Changing a binder one round at a time against an Anaeromyxobacter peptidase

The target is a peptidase from Anaeromyxobacter, and the chain used here may be one domain of it. The binder is a 76-residue miniprotein. Every structure and every effect on binding described below is a model's computed estimate, presumably a reasonable one, and nothing has been measured.

Target sequence: MPARVTVLAVGSVQRPLLAEVGATLTHTFGPASHLGPSQATPVYAFNKDRQQYHSTAVLRRLAQLSQAALGPVVAVTDVDLFVPDAPFVFGEADRDARTAIVSLFRLGHGPDGRPAEPERLRRRLQAESIHELGHLLGLSHCQDARCAMFLSHKPSDSDRKQAGLCAACRSALGMG
Starting design: MIVLEVYFPGDPRAEIEKQLSKYKDVKFRIEPDEKNVYDAYLENVSYSEAIKIAKALERYLKKLKPEAVVTVYGNR

The predicted pose of the binder on its target:
């Protein structure tokens, strides 16, 4: 288990949300959390045809910037992310670079297209942030729909997750 | 797997089934999610095809309830 995790914004993400992600990651995994330097909207990763940002390209840039970090980096972004073979992703983890990203973009809206309640957004962000750091620490997807390591297909799947890991995933990390 | 998330006040399952049955070779199942939300899981469809299907379904459902929204979700 690393001693530290760095949480930082990519784009416009409010500091209270970043602090809450950090607290969630510390509570779940143990490492102390630190706020890293905010990054600008990742225009270099924008795909005009999709109107989305290529998450892998963002991670590559973050890996270059975070080489001096003492532990994993978890970025939080307000922009919509994609990878070529999916309509979007909630996040992506690069285990080799020890860097992951999670997006608020889809988590902040309900099925009727209206903004989600702030508490619902926060709970979703907690679950998905645990998911991405779990990948950096060596976890695979879990079949338990209440575990943070379950692969969310849509925002409401995140609502079913606890802000934590199931017993099997905790055991896989050597935790009690 | 691709999911069409359907927001619709009421129970649109019969209408969704009727519309999706028009697409040859697309397998689907419809499950309730939360109040006014139903998920149509699609197989044998690309996400670009799914976007077209979702737009057509939304247009149809909006004739019944203008609040209807269809959103495409999926994973690799």
């Amino acid at each position: 288990m690393p001693a530290r995790v760095t949480v930082l914004a990519v784009g416009s993400v409010q500091r209270p949300l970043l602090a809450e992600v950090g607290a969630t990651l510390t509570h779940t995994f143990g490492p102390a959390s630190h706020l890293g330097p905010s990054q600008a909207t990742p225009v270099y990763a924008f795909n005009k045809d999709r109107q989305q940002y290529h998450s892998t390209a963002v991670l590559r840039r973050l890996a270059q910037l975070s080489q001096a970090a003492l532990g994993p980096v978890v970025a939080v972004t307000d922009v919509d992310l994609f990878v070529p073979d999916a309509p979007f992703v909630f996040g992506e983890a690069d285990r080799d670079a020890r860097t992951a990203i999670v997006s608020l973009f889809r988590l902040g809206h309900g099925p009727d297209g209206r903004p989600a309640e702030p508490e619902r957004l926060r709970r979703r962000l907690q679950a998905e942030s645990i998911h991405e750091l779990g990948h950096l620490l060596g976890l695979s997807h879990c079949q338990d729909a209440r575990c943070a390591m379950f692969l969310s297909h849509k925002p409401s799947d995140s609502d079913r997750k606890q802000a934590g890991l199931c017993a099997a995933c905790r055991s896989a990390l050597g935790m009690g | 797997m691709i999911v069409l998330e359907v927001y619709f006040p009421g129970d649109p399952r019969a209408e969704i089934e009727k519309q999706l049955s028009k697409y040859k070779d697309v397998k689907f199942r419809i499950e309730p999610d939360e109040k006014n939300v139903y998920d149509a899981y699609l197989e044998n469809v690309s996400y670009s095809e799914a976007i077209k299907i979702a737009k057509a379904l939304e247009r149809y459902l909006k004739k019944l309830k203008p609040e209807a929204v269809v959103t495409v979700y999926g994973n690799r």

The starting design lies against loops and a helix of the target. On its strands, Glu5 and Asp39 each form a salt bridge with the target's Lys154, and Asp33 pairs with the target's Lys154 and Arg160. Tyr7 and Val37 rest on the target's Pro111. On helix 2, Tyr47 reaches the target's Arg50 and Pro87. Near the end of the chain, Tyr73 covers the target's Phe88, Lys154 and Pro155, Asn75 meets Leu151 and His153, and Arg76 lies along Val83 and Asp85. This design is the first baseline. In each round the mutations are made on the current baseline, which changes only when a variant is predicted to bind better.

Determine whether binding rises after p.Glu5Gln, p.Tyr7Phe, p.Asp39Tyr and p.Gly74Ala together.
Result: No, it is predicted to fall, and by a large margin. In the baseline, Glu5 and Asp39 both offer a negative charge to the target's Lys154, and Gln and Tyr offer none. That loss may explain the drop, but the variant has no reliably modelled pose and the four mutations are not separated. The baseline stays.

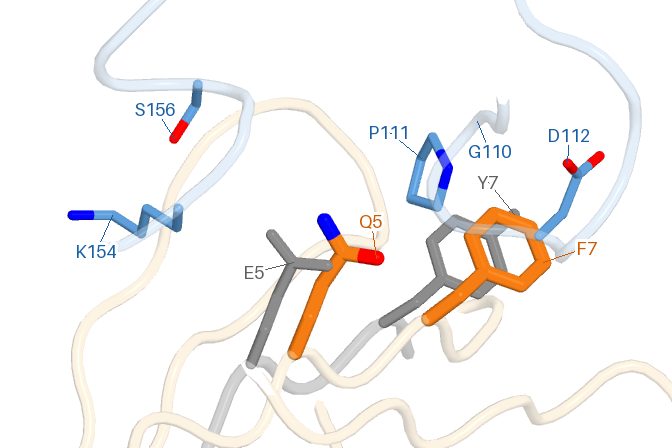
Close-up of p.Glu5Gln and p.Tyr7Phe near target Gly110, Pro111, Asp112, Lys154 and Ser156, with the old side chains gray, the new ones orange and the target's residues blue. Here and below, any dashes link polar atoms that lie close in one sampled model; the text follows the consensus of the predictions, so the two can differ.

Determine whether the p.Glu5Lys, p.Asp39Asn, p.Tyr47Ile variant retains, exceeds, or falls short of the binding of the baseline.
Result: It is predicted to fall short. Lys5 would place a positive charge where Glu5 pairs with the target's Lys154, so repulsion is a likely contributor. Ile47 also cannot make the hydrogen bond that Tyr47 makes to the target's Arg50. The model does not settle on a binding pose, so the shares stay unknown, and the baseline is unchanged.

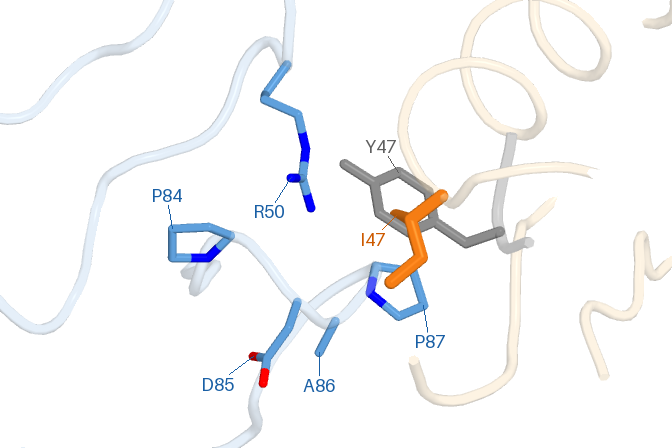
Close-up of p.Tyr47Ile near target Arg50, Pro84, Asp85, Ala86 and Pro87.

Does p.Tyr7Phe, made alone, undermine what the baseline already does well against the target?
Result: No, it keeps pace, with predicted binding about the same. Phe7 on strand 1 still rests on the target's Pro111 and Asp112, as Tyr7 does. The ring appears to matter here more than the hydroxyl. Arg76 loses its contact with the target's Asp85, at no visible cost. A tie does not replace the baseline.

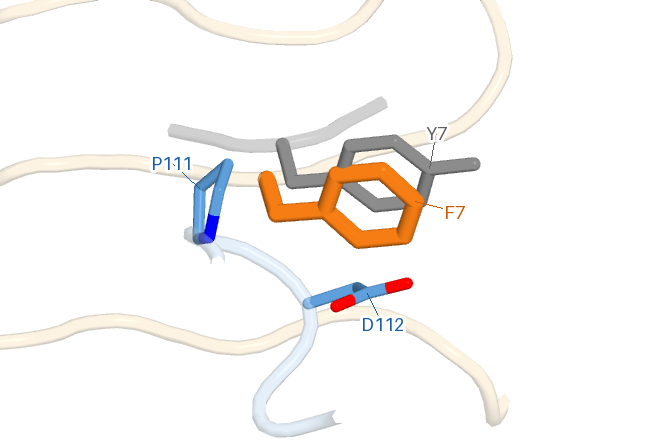
Close-up of p.Tyr7Phe near target Pro111 and Asp112.

If you can, please tell me: with p.Tyr7Met, p.Asp33Pro, p.Val37Ala and p.Tyr47Asp, does the binder become less sticky toward the target?
Result: Yes, much less sticky, by prediction. Asp33 on strand 2 holds salt bridges to the target's Lys154 and Arg160 and a hydrogen bond to its Ser156. Proline has no charge and fits poorly inside a strand, so this mutation is a plausible source of harm. The other three could add to it, and no dependable pose exists to sort them out. The baseline stands.

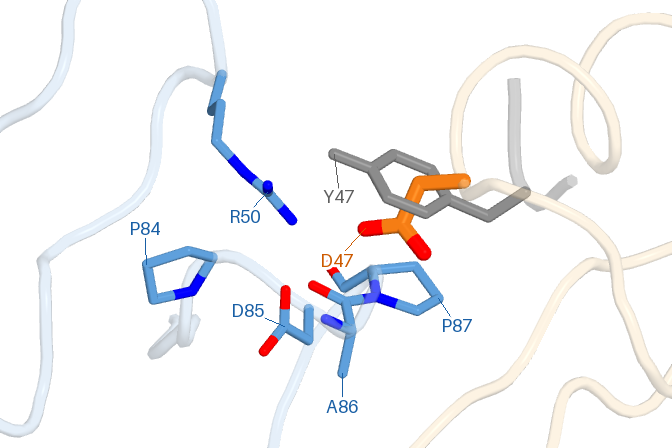
Close-up of p.Tyr47Asp near target Arg50, Pro84, Asp85, Ala86 and Pro87.

When comparing with the baseline, could you kindly tell me if the version with p.Glu5Trp, p.Asp39Val, p.Asn75Ile and p.Arg76Lys has improved binding to the target?
Result: No, binding is predicted to decline. Trp5 and Val39 remove two acids that face the target's Lys154, and Ile75 cannot form the side-chain hydrogen bond that Asn75 makes to the target's His153. Lost polar pairing is the simplest reading, though the variant's pose is uncertain and the mutations arrive together. The baseline carries on.

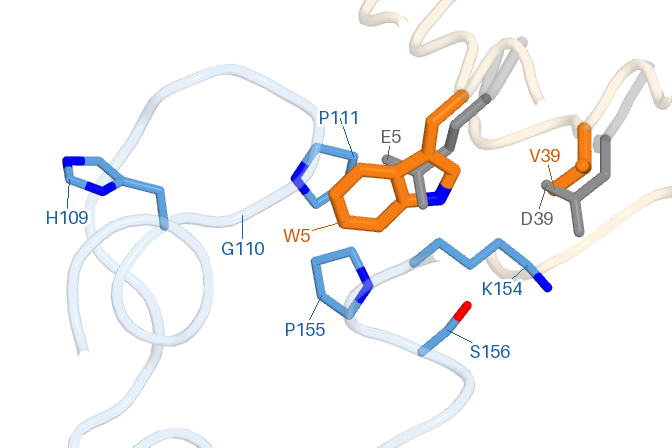
Close-up of p.Glu5Trp and p.Asp39Val near target His109, Gly110, Pro111, Lys154, Pro155 and Ser156.

Determine whether binding rises after p.Tyr7Leu, p.Asp39Trp and p.Arg76Lys.
Result: No, a large fall is predicted. Asp39 sits on strand 3 and pairs with the target's Lys154, while Trp39 is bulky and uncharged. Losing that pairing may be part of the problem. Leu7 also gives up an aromatic ring over the target's Pro111. With no trustworthy pose, the contacts cannot say which matters more. The baseline is kept.

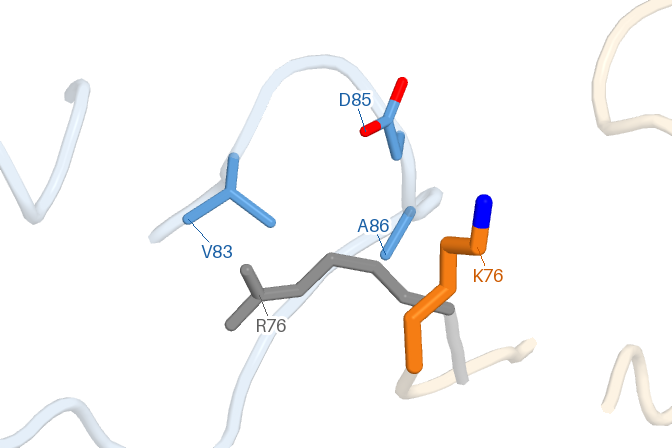
Close-up of p.Arg76Lys near target Val83, Asp85 and Ala86.

Determine whether the p.Tyr7His, p.Val72Phe, p.Tyr73Phe variant retains, exceeds, or falls short of the binding of the baseline.
Result: It is predicted to fall far short. Val72 on strand 4 only grazes the target's Phe88 and Arg106, so the much larger Phe72 may crowd that spot. His7 is also more polar than the Tyr it replaces beside Pro111. The pose is not confidently predicted, so this remains a guess. The baseline does not move.

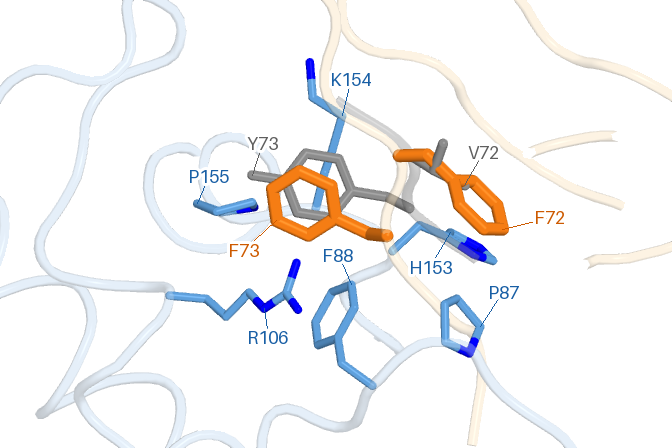
Close-up of p.Tyr73Phe and p.Val72Phe near target Pro87, Phe88, Arg106, His153, Lys154 and Pro155, with the variant laid onto the earlier design's pose.

Does the set p.Glu5Asp, p.Asp33Ser and p.Gly74Ile undermine what the baseline already does well against the target?
Result: Yes, it is predicted to undermine it badly. Ser33 has no charge to offer the target's Lys154 and Arg160, and Asp5 is shorter than Glu5. Ile74 puts a branched side chain where glycine lightly touches the target's Pro87, Phe88 and His153. Lost charge and added bulk could both contribute, and without a firm pose they cannot be told apart. The baseline holds.

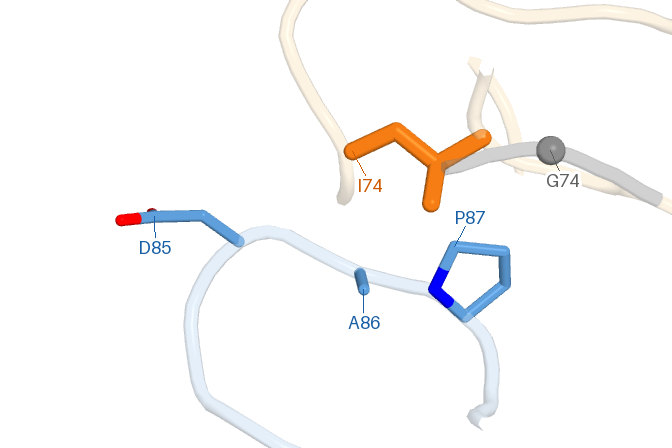
Close-up of p.Gly74Ile near target Asp85, Ala86 and Pro87.

If you can, please tell me: with p.Asp33Glu, p.Tyr47Val and p.Asn75Gly, does the binder become less sticky toward the target?
Result: No, it is predicted to be about equally sticky. Glu33 now only brushes the target's Lys154, and Gly75 has no steady contact. Val47 gives up Arg50 but rests on the target's Ala86 and Pro87, where a small greasy side chain suits the surface. The binder's Ile51 also gains contact with Arg50. These gains may offset the losses. The baseline remains the starting design.

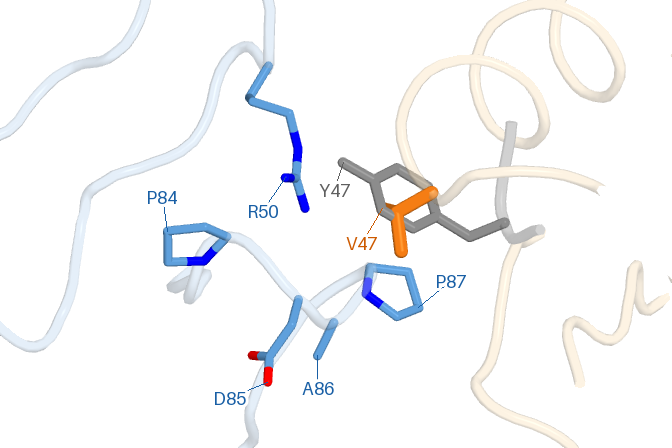
Close-up of p.Tyr47Val near target Arg50, Pro84, Asp85, Ala86 and Pro87.

When comparing with the baseline, could you kindly tell me if the version with p.Tyr47Val, p.Ile51Tyr and p.Leu64Ile has improved binding to the target?
Result: Yes, binding is predicted to improve by a large margin. Val47 again rests on the target's Ala86 and Pro87. One helical turn on, Tyr51 packs against Pro87 and hydrogen-bonds to its backbone, where Ile51 had no steady contact. An aromatic ring with a polar end plausibly suits this spot. Residue 64 touches nothing on the target before or after, and the three mutations are not separated. This variant becomes the new baseline.

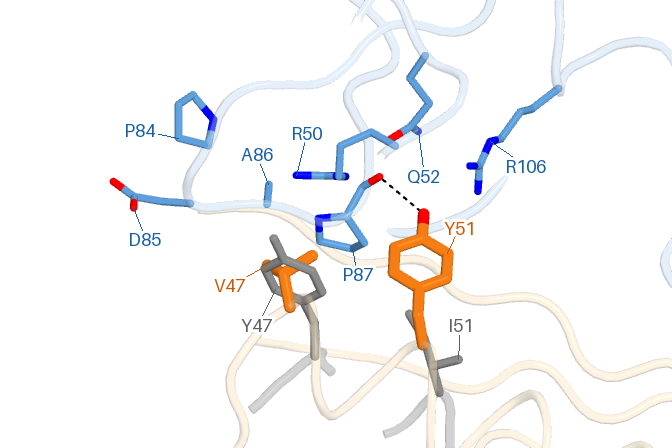
Close-up of p.Tyr47Val and p.Ile51Tyr near target Arg50, Gln52, Pro84, Asp85, Ala86, Pro87 and Arg106.

Determine whether binding rises after p.Tyr51Leu, p.Thr71Tyr, p.Tyr73Trp and p.Asn75Tyr.
Result: No, it is predicted to fall heavily. Trp73 and Tyr71 actually gain contact with the target's His109, so more aromatic surface is not enough. Leu51 loses everything Tyr51 had at Pro87, and Tyr75 loses the hydrogen bond to His153. Those losses may outweigh the gains, though the group hides each share. The baseline is still the Val47, Tyr51, Ile64 design.

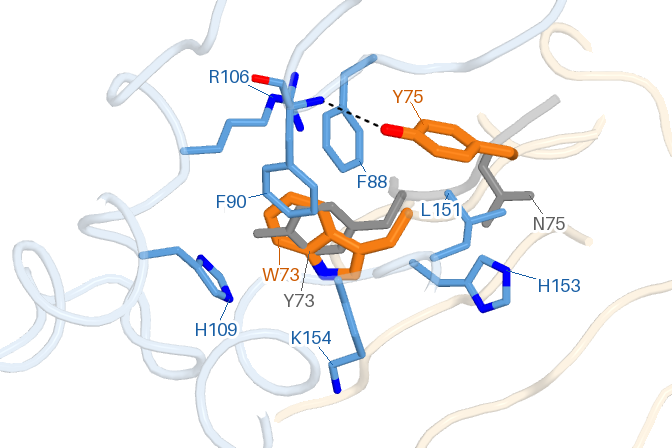
Close-up of p.Tyr73Trp and p.Asn75Tyr near target Phe88, Phe90, Arg106, His109, Leu151, His153 and Lys154.

Determine whether the p.Met1Phe, p.Tyr51Ala, p.Tyr73Phe, p.Arg76Lys variant retains, exceeds, or falls short of the binding of the baseline.
Result: It is predicted to retain it, near enough. Ala51 loses Pro87, and the binder's Glu5 and Asp33 lose their salt bridges with the target's Lys154. Against that, Lys76 forms a salt bridge with the target's Asp85, a natural pairing of opposite charges, and Phe73 keeps its old contacts and adds His109. Gains and losses seem to balance. The baseline is not replaced.

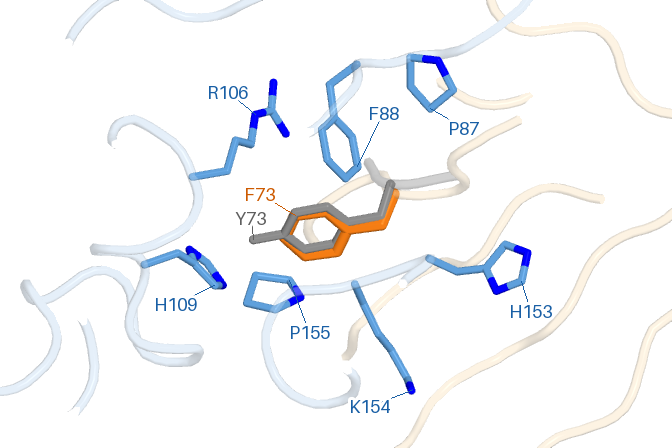
Close-up of p.Tyr73Phe near target Pro87, Phe88, Arg106, His109, His153, Lys154 and Pro155.

Does p.Tyr73Met, made alone, undermine what the baseline already does well against the target?
Result: No, it builds on it, with better binding predicted. Met73 on strand 4 still covers the target's Phe88, Lys154 and Pro155. Nearby, Asn75 swaps its contact with Leu151 and its side-chain hydrogen bond to His153 for contacts with Phe88 and Val89 and a hydrogen bond to the backbone of Phe90. A flexible, greasy Met may fit here while letting residue 75 resettle. This is the new baseline.

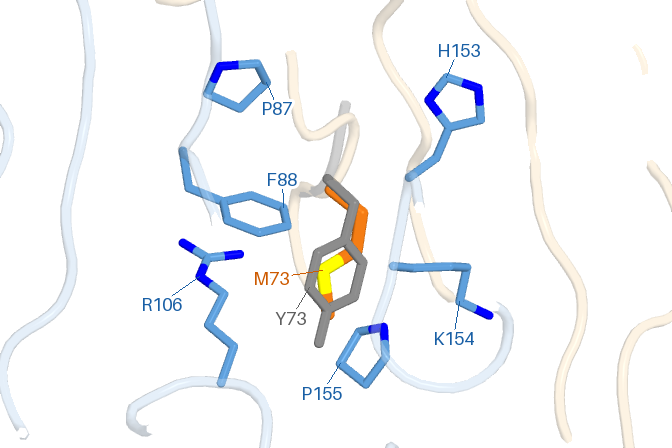
Close-up of p.Tyr73Met near target Pro87, Phe88, Arg106, His153, Lys154 and Pro155.

If you can, please tell me: with p.Val3Ile, p.Tyr7Phe, p.Lys18Ala and p.Asn75Ser, does the binder become less sticky toward the target?
Result: No, it is predicted to become stickier. Ser75 gives up the target's Val89 and Ser152 but keeps Phe88, His153 and the hydrogen bond to the backbone of Phe90. A small polar side chain seems sufficient there. Phe7 keeps its contacts, Ile3 only grazes His153, and residue 18 touches nothing. The contacts do not really explain the gain, and no single mutation can claim it. The baseline moves to this variant.

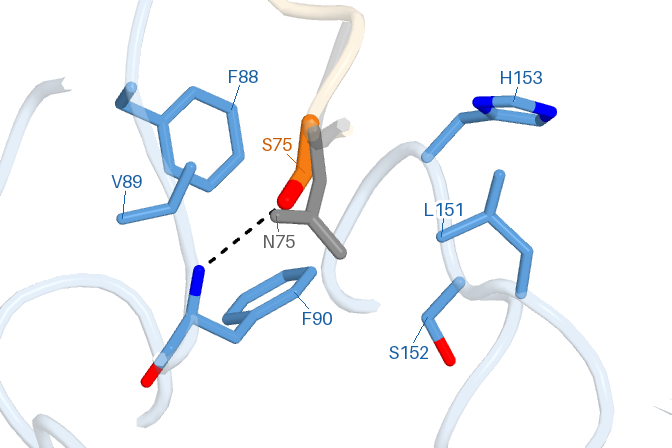
Close-up of p.Asn75Ser near target Phe88, Val89, Phe90, Leu151, Ser152 and His153.

When comparing with the baseline, could you kindly tell me if the p.Gly74Leu version has improved binding to the target?
Result: No, binding is predicted to decline sharply. Leu74 keeps the backbone hydrogen bond with the target's His153 and even packs against that residue, while the binder's Met1 loses its own contact there. The likely reason is size, since a bulky side chain takes space that glycine leaves free. As this mutation stands alone, the fall belongs to it. The baseline stays.

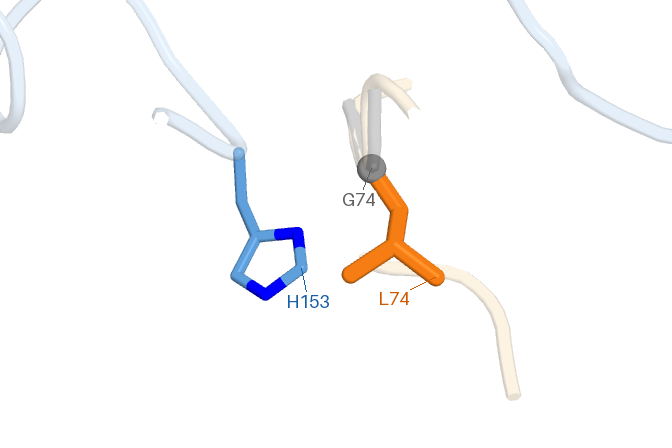
Close-up of p.Gly74Leu near target His153.

Determine whether binding rises after p.Val69Ile, p.Ser75Glu and p.Arg76Tyr.
Result: No, a large fall is predicted. Glu75 loses the target's Phe88 and Phe90, including the hydrogen bond to the backbone of Phe90, and turns to Leu151. A larger, charged side chain probably suits this spot less well than Ser. Tyr76 gains Ala86, Ile69 still rests on Asp112, and Tyr51 loses a hydrogen bond to Arg106. The cause is shared or hidden among the three, and the baseline is kept.

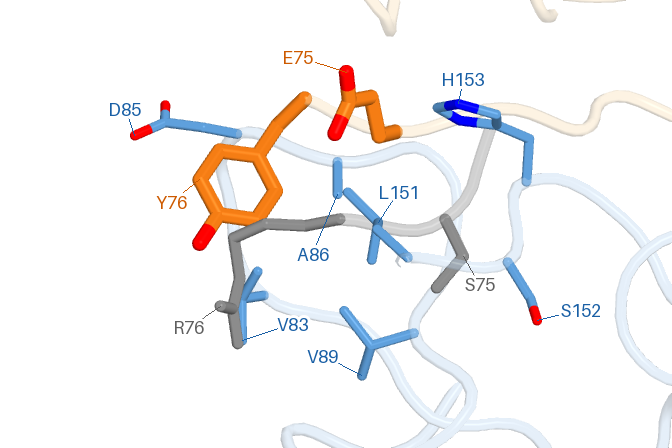
Close-up of p.Ser75Glu and p.Arg76Tyr near target Val83, Asp85, Ala86, Val89, Leu151, Ser152 and His153.

Determine whether the p.Phe7Tyr, p.Glu34Arg, p.Asp39Glu variant retains, exceeds, or falls short of the binding of the baseline.
Result: It is predicted to fall short. Tyr7 and Glu39 keep the contacts of the residues they replace, including the salt bridge from position 39 to the target's Lys154. However, the binder's Glu5 loses its own salt bridge with Lys154. Arg34 also turns an acid into a base near a positively charged part of the target, which may weaken attraction. The contacts leave the matter open, and the baseline does not change.

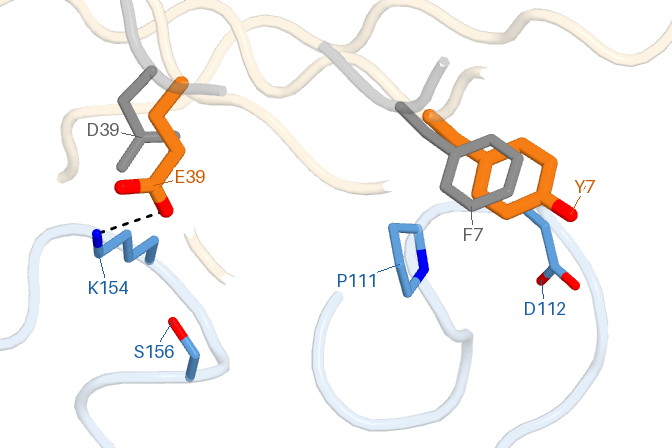
Close-up of p.Phe7Tyr and p.Asp39Glu near target Pro111, Asp112, Lys154 and Ser156.

Does the set p.Met1His, p.Glu5Asp, p.Tyr51Gln and p.Arg76Leu undermine what the baseline already does well against the target?
Result: Yes, weaker binding is predicted. Asp5, a shorter acid, loses the target's Lys154, and Gln51 loses both Pro87 and the hydrogen bond to Arg106. His1 still meets His153, and Leu76 gains Ala86. The lost reach at 5 and the lost ring at 51 are plausible reasons, but they come together. The baseline is retained.

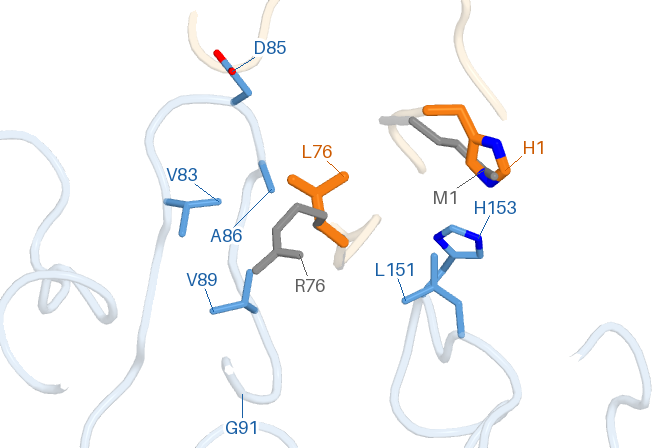
Close-up of p.Arg76Leu and p.Met1His near target Val83, Asp85, Ala86, Val89, Gly91, Leu151 and His153.

The best design overall is therefore the one that gained p.Val3Ile, p.Tyr7Phe, p.Lys18Ala and p.Asn75Ser on top of the earlier changes at 47, 51, 64 and 73. It is predicted to bind far better than the starting design.

Final design: MIILEVFFPGDPRAEIEAQLSKYKDVKFRIEPDEKNVYDAYLENVSVSEAYKIAKALERYLKKIKPEAVVTVMGSR

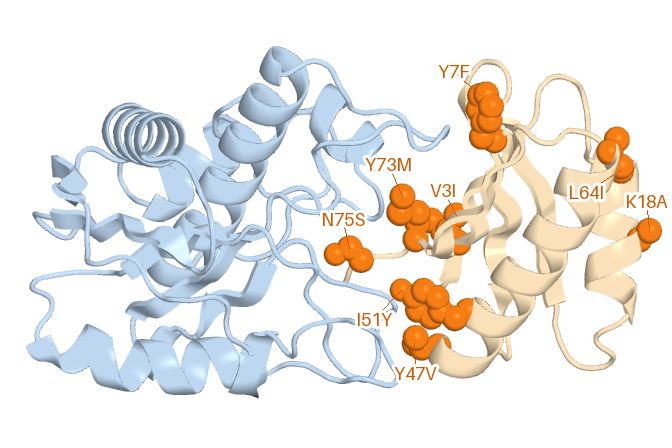
The whole final complex, with the target pale blue, the binder pale orange and the side chains that differ from the start shown as orange spheres.

What does this target want from a binder? The predictions favor acids at 5, 33 and 39, facing the target's Lys154 and, from 33, Arg160. Every variant that removes one of these charges is predicted to bind worse, though always alongside other mutations. Glu at 33 is tolerated in one mixed variant, so the exact acid there is less certain.

Position 7 favors an aromatic ring over the target's Pro111, and Phe alone does as well as Tyr. On helix 2, a small greasy Val at 47 and a Tyr at 51 accompany the largest gain. The case for Tyr51 is open, because Ala there broke even in mixed company.

The clearest lessons come from mutations made alone. Met at 73 is favored over Tyr, and Gly74 should not become Leu. Bulk at 74 is best avoided. At 75, a small polar Ser that reaches the backbone of the target's Phe90 appears in the best design, while Ile, Tyr and Glu appear only in weaker variants. Finally, added contact is no guarantee: Trp73 and Leu74 both touch more of the target, yet their variants are predicted to bind far worse.